# Nanobody design against a Cytophagales DUF4252 domain-containing protein

Target sequence: MKKLFPIFLMFWLITLSSFESESVNYEQITFDFFVSDILATDFKNVTSFEFKGKTENSYATLGKFKFCLSPEEKLGTIIESAIKGVKSNEKRIEFKDIEGLKITDFQRSKSDRLFVYPSLHVADNHYVFLLFRNKEQAIKYVFELTPEGDILRSCKLD

Starting nanobody (numbered sequentially, like the target): QVQLVESGGGLVQAGGSLRLSCAASRRTSSINAMAWFRQAPGKEREFVAKISWRSGIATYGDSVKGRFTISRDKGKNTVYLQMDSLKPEDTAVYYCAAYTVRVGSPFEPYKTYWGQGTQVTVSS

All structures here, and all gains, losses and ties, are computed rather than measured.

## 1. Ser30Tyr/Tyr110Lys

Binder Ser30, in CDR1, makes a backbone hydrogen bond with target Asp37, while Tyr110, in CDR3, grazes target Leu152. How does replacing both compare with the starting design, our initial reference?

Result: The mutant underperforms in silico. Tyr30 keeps the bond and Lys110 rests against target Leu152, so the contacts do not explain the decline, and neither replacement can be singled out.

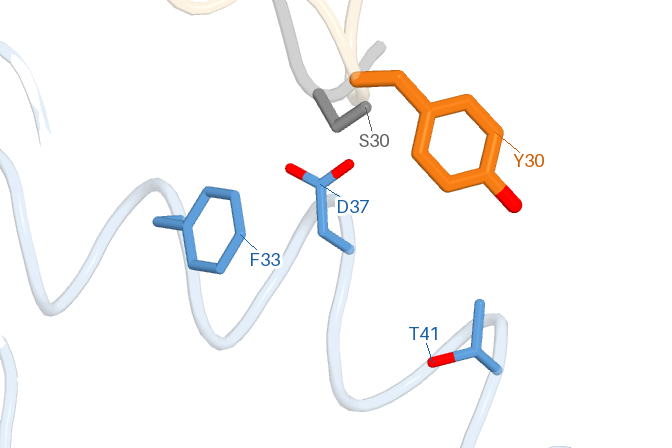
Ser30Tyr near target Phe33, Asp37 and Thr41, with the old side chain gray, the new one orange and target residues blue. Throughout, dashed lines are the polar contacts of just the one model drawn; only those that persist from model to model count as bonds in the text.

## 2. Tyr110Glu

What happens when binder Tyr110, lightly touching target Leu152, becomes glutamate?

Result: It underperforms the reference in silico. The pose shifts, and Glu110 only brushes target Ile151 and Leu152. A charge may be poorly suited to these hydrophobic neighbors.

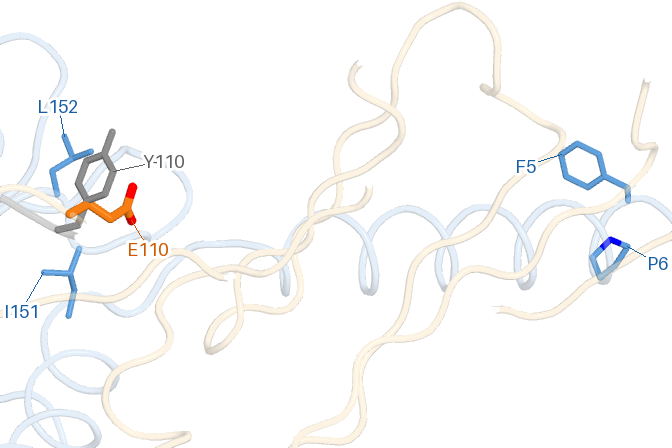
Tyr110Glu with target Phe5, Pro6, Ile151 and Leu152.

## 3. Thr59Asp

Binder Thr59, in CDR2, has no persistent target contact. Does an acid here matter?

Result: In silico, the mutant underperforms. Asp59 also lacks a steady partner, so direct contacts offer no explanation, though repulsion from nearby target Glu148 is possible.

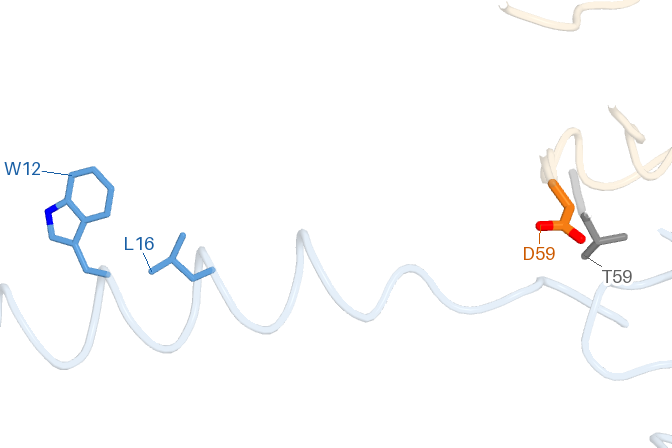
Thr59Asp with target Trp12 and Leu16.

## 4. Arg102Asn

Binder Arg102, in CDR3, just reaches target Ser154. How does a shorter, neutral residue fare?

Result: The mutant roughly ties with the reference. Asn102 makes no lasting target contact, suggesting that the original touch contributes little.

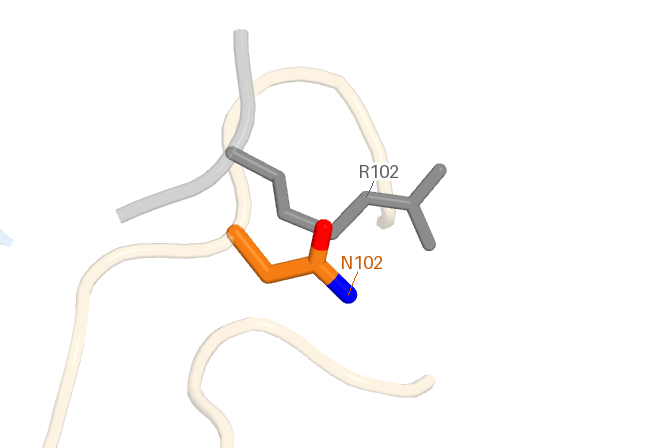
Arg102Asn, with no target residue near enough to show.

## 5. Ser30Ala/Ser52Arg

Binder Ser30 has its backbone bond with target Asp37, and Ser52, in CDR2, hydrogen-bonds to target Asp150. What follows from replacing both?

Result: Computed performance is about unchanged. In a shifted pose, Ala30 meets target Phe33, while Arg52 skims target Asp150 and Leu152. Binder Lys50 loses its salt bridge to Asp150, but binder Arg54 gains a backbone hydrogen bond there, perhaps compensating.

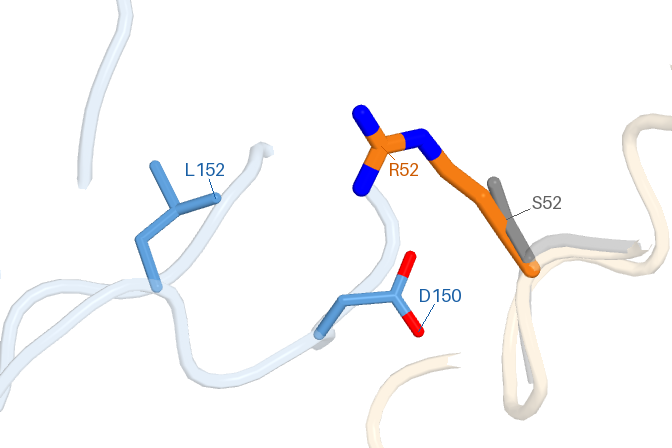
Ser52Arg near target Asp150 and Leu152, with the old binder overlaid on the new pose.

## 6. Ser30Lys

What does lysine do in place of binder Ser30, with its backbone bond to target Asp37?

Result: The two designs are about level in silico. Lys30 lies against Asp37 instead of hydrogen-bonding to it. Opposite charges in proximity do not guarantee a gain.

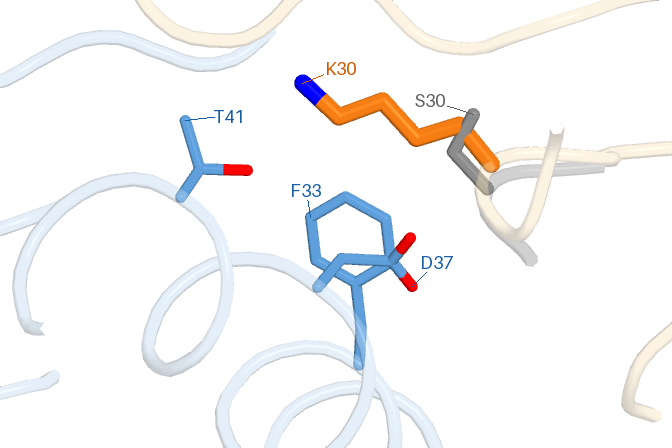
Ser30Lys with target Phe33, Asp37 and Thr41.

## 7. Thr59Arg

Binder Thr59 has no regular partner on the target. What if it becomes a long, positive arginine?

Result: The mutant performs much like the reference. Arg59 reaches target Glu148 and forms a salt bridge, whose benefit may be offset by the cost of shedding water and ordering a flexible side chain.

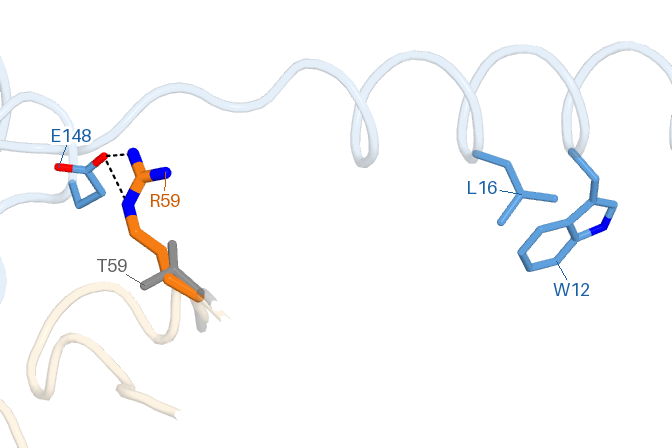
Thr59Arg with target Trp12, Leu16 and Glu148.

## 8. Asn32Ser

Binder Asn32, in CDR1, sits against target Asp150 and Ile151 and hydrogen-bonds to the Ile151 backbone. How does the smaller serine compare?

Result: It outperforms the starting design in silico by a wide margin, and this mutant becomes the reference. Ser32 keeps the bond without the packing, while binder Arg54 gains contact with target Asp32 and a hydrogen bond to target Ser36. The smaller side chain may let neighboring loops settle more comfortably.

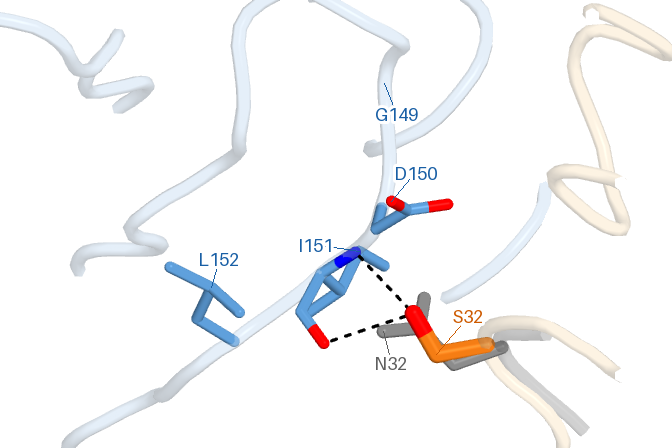
Asn32Ser beside target Gly149, Asp150, Ile151 and Leu152.

## 9. Pro106Val/Pro109Trp

In CDR3, binder Pro106 contacts target Leu69 and Cys155 and makes a backbone hydrogen bond with target Arg153. Binder Pro109 lies against target Leu152 and Arg153. What does replacing both prolines do?

Result: Little changes in silico. Val106 touches the target only lightly, and Trp109 keeps the same partners. Binder Phe107 gains target Cys68 and Glu144, possibly balancing a lost backbone bond between binder Gly104 and target Ser154.

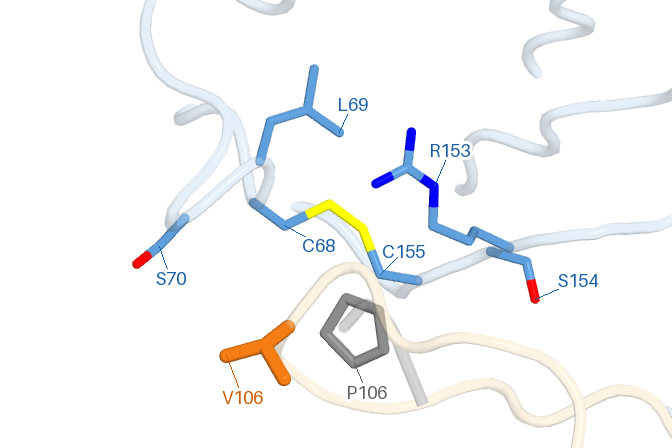
Pro106Val among target Leu69, Ser70, Arg153, Ser154 and Cys155.

## 10. Ile57Val

Binder Ile57, in CDR2, leans on target Glu148. Does removing one carbon matter?

Result: The mutant is on a par with the reference. Val57 still meets Glu148, so that carbon appears dispensable.

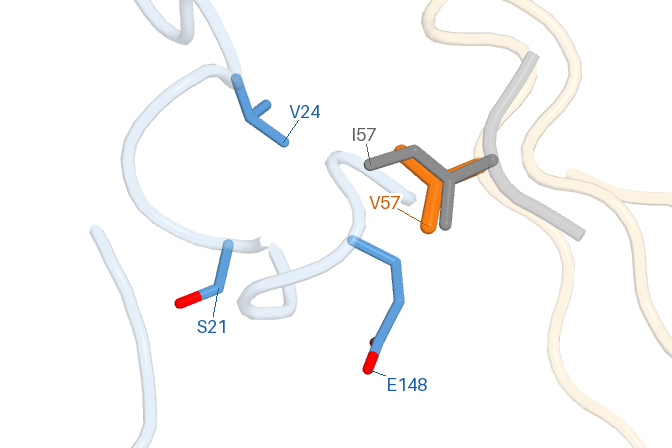
Ile57Val with target Ser21, Val24 and Glu148.

## 11. Ile57Leu

What if binder Ile57, against target Glu148, becomes its isomer leucine?

Result: This mutant underperforms in silico, although Leu57 contacts target Val24 as well as Glu148. Isoleucine and valine both branch at the beta carbon, a shape this position may prefer.

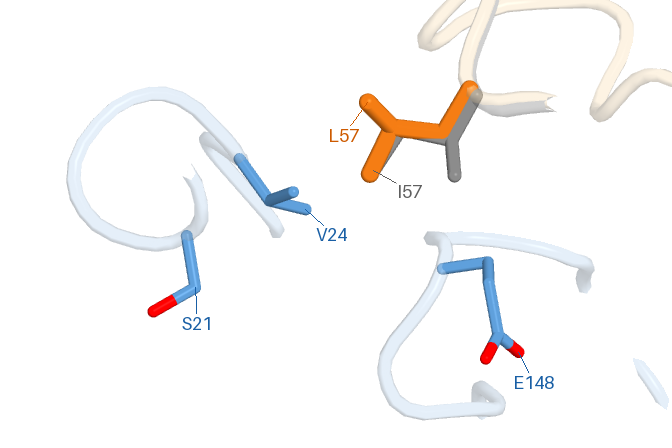
Ile57Leu with target Ser21, Val24 and Glu148.

## 12. Pro106Val

Binder Pro106 engages target Leu69, Arg153 and Cys155. How does valine fare as a lone replacement?

Result: The computed effect is roughly neutral. Val106 only grazes target Cys68, Ser154 and Cys155, and binder Gly104 again loses its backbone bond. Binder Phe107 picks up target Cys68, Tyr127 and Glu144, which may make up the difference.

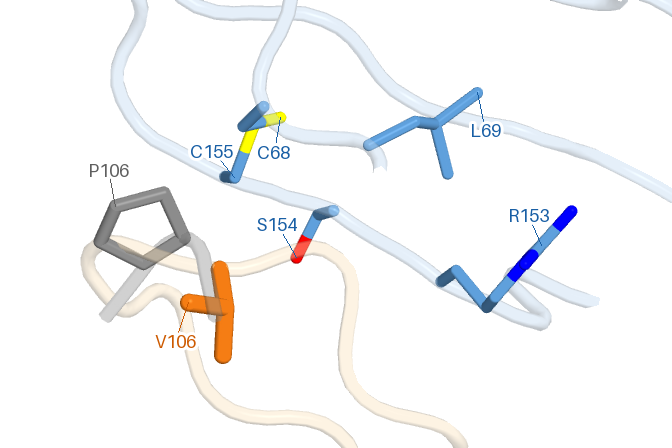
Pro106Val among target Cys68, Leu69, Arg153, Ser154 and Cys155.

## 13. Ser55Arg

Binder Ser55, in CDR2, hydrogen-bonds to the backbone of target Glu148. What does arginine do beside this acid?

Result: The mutant underperforms severely in silico. Its placement is too uncertain for contacts to be assigned. Arginine may be too bulky for a spot so near the target backbone.

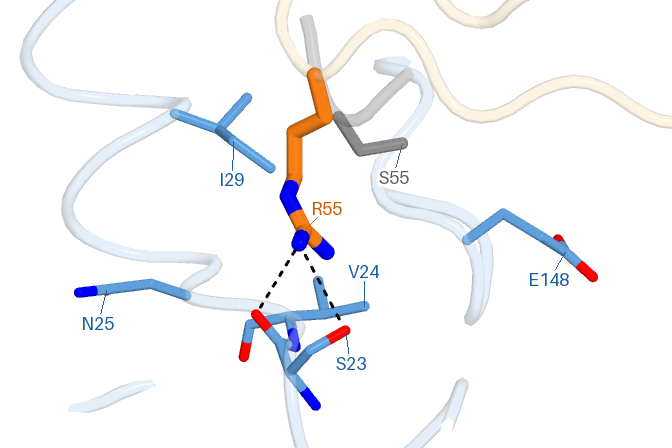
Ser55Arg with target Val24, Asn25, Ile29 and Glu148.

## 14. Arg54Val

Binder Arg54, in CDR2, lies along target Ile29 and Asp32, hydrogen-bonds to target Ser36 and forms a salt bridge with target Asp37. How does valine compare?

Result: Valine underperforms in silico. It contacts target Ile29, Asp32 and Phe33 but makes neither polar link, and binder Ser29 and Ser30 lose their bonds to Asp37. Nonpolar contact probably cannot substitute for this network.

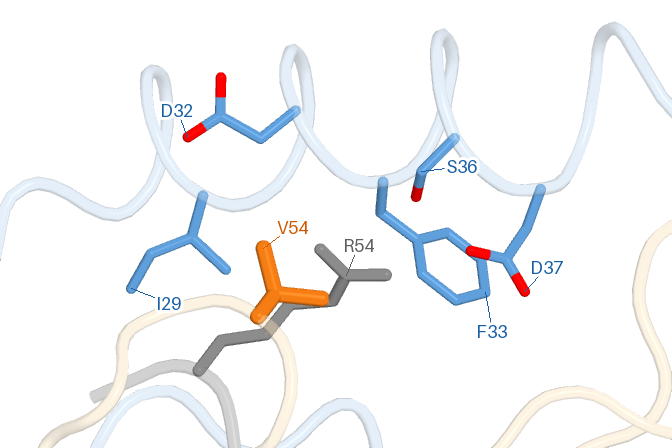
Arg54Val facing target Ile29, Asp32, Phe33, Ser36 and Asp37.

## 15. Ser52Asn

Binder Ser52 touches target Glu148 and hydrogen-bonds to target Asp150. What happens with asparagine?

Result: In silico, it underperforms by a large margin. Asn52 bonds to the backbone of target Gly149 instead, binder Ser55 and Ile57 lose their links to Glu148, and binder Gly104 loses its backbone bond. Serine seems to suit this particular pose; the earlier tie with Arg52 involved a shifted pose and a second replacement.

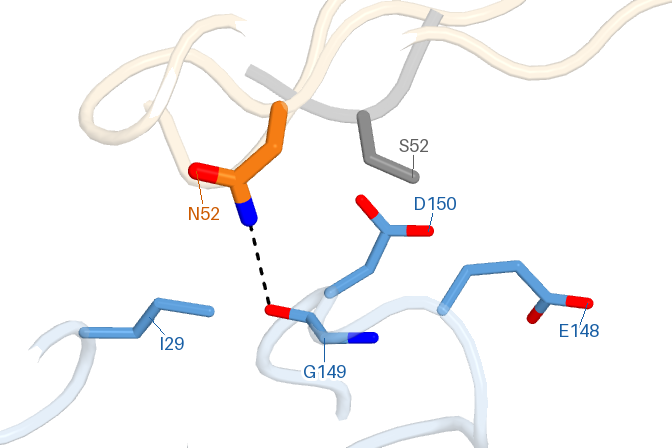
Ser52Asn with target Ile29, Glu148, Gly149 and Asp150.

## 16. Pro106Leu/Phe107Trp

Binder Pro106 meets target Leu69, Arg153 and Cys155, while its CDR3 neighbor Phe107 rests on target Pro71. What comes of enlarging both?

Result: The mutant outperforms the reference in silico and takes its place. Leu106 retains contact with Leu69. Trp107 forms a backbone-to-backbone hydrogen bond with Leu69 and nestles among target Phe67, Cys68, Ser70, Leu75, Tyr127, Val142, Glu144, Arg153, Ser154 and Cys155. Its broad ring plausibly fills a partly hydrophobic pocket, although the gain can only be credited to the pair.

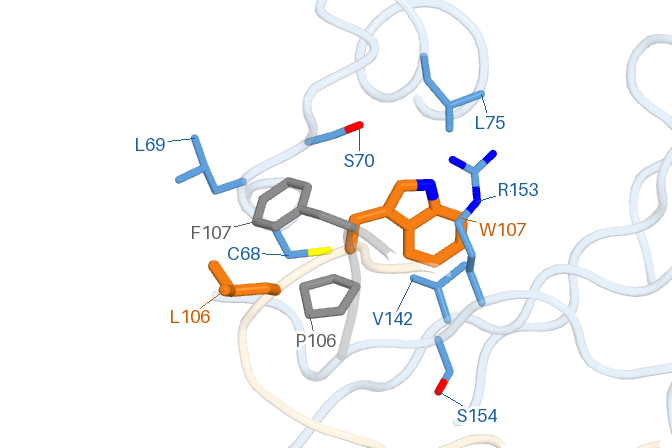
Pro106Leu/Phe107Trp among target Cys68, Leu69, Leu75, Val142 and Arg153, with the old binder overlaid on the new pose.

## 17. Tyr110Glu

Binder Tyr110 now lies against target Leu152, their backbones hydrogen-bonded. How does glutamate fare in this setting?

Result: It greatly underperforms in silico. Glu110 preserves both interactions, but binder Leu106 and Trp107 lose, respectively, their contact and backbone bond with target Leu69, though Trp107 now leans on it. A charge beside Leu152 may be costly and may unsettle CDR3.

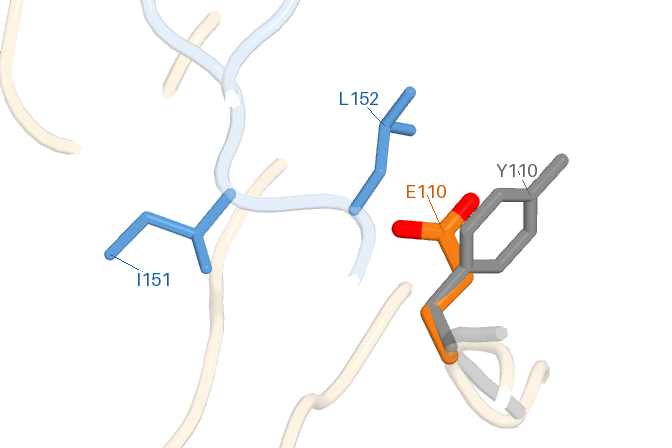
Tyr110Glu beside target Ile151 and Leu152.

## What the predictions favor

The best design is mutant 16, carrying Asn32Ser/Pro106Leu/Phe107Trp. It far outperforms the start in silico, and its interface is confidently predicted.

Final sequence: QVQLVESGGGLVQAGGSLRLSCAASRRTSSISAMAWFRQAPGKEREFVAKISWRSGIATYGDSVKGRFTISRDKGKNTVYLQMDSLKPEDTAVYYCAAYTVRVGSLWEPYKTYWGQGTQVTVSS

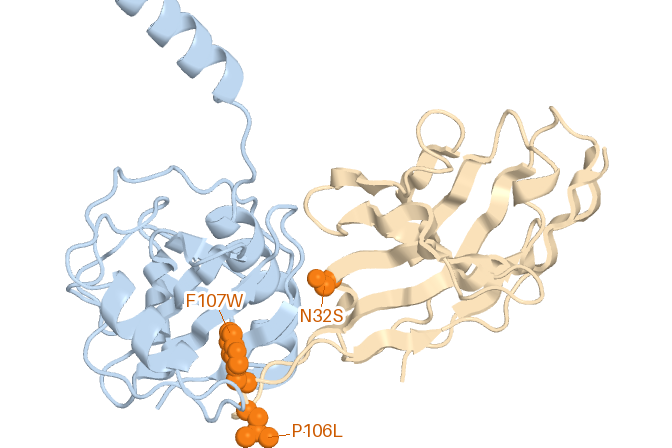
The final complex, with the target pale blue, the binder pale orange and side chains changed from the start as orange spheres.

Against target Glu148 to Ile151, the predictions favor small hydrogen-bonding side chains: serines at binder positions 32, 52 and 55. Beside them, binder Lys50 pairs with target Asp150, and position 57 does best with isoleucine or valine. Binder position 54 favors arginine, which reaches Ser36 and Asp37 on the target helix.

In CDR3, they favor hydrophobic and aromatic residues. Binder Leu106 and Trp107 together occupy the region around target Leu69, Leu75 and Val142, while binder Tyr110 covers target Leu152. Binder Val101 and Val103 add nonpolar contact and Gly104 pairs with the backbone of target Lys156, though these, like Lys50, are untested by replacement.

The predictions argue against glutamate at binder position 110, arginine at 55, asparagine at 52, valine at 54, leucine at 57 and aspartate at 59. An extra contact or salt bridge alone is no assurance of stronger predicted binding.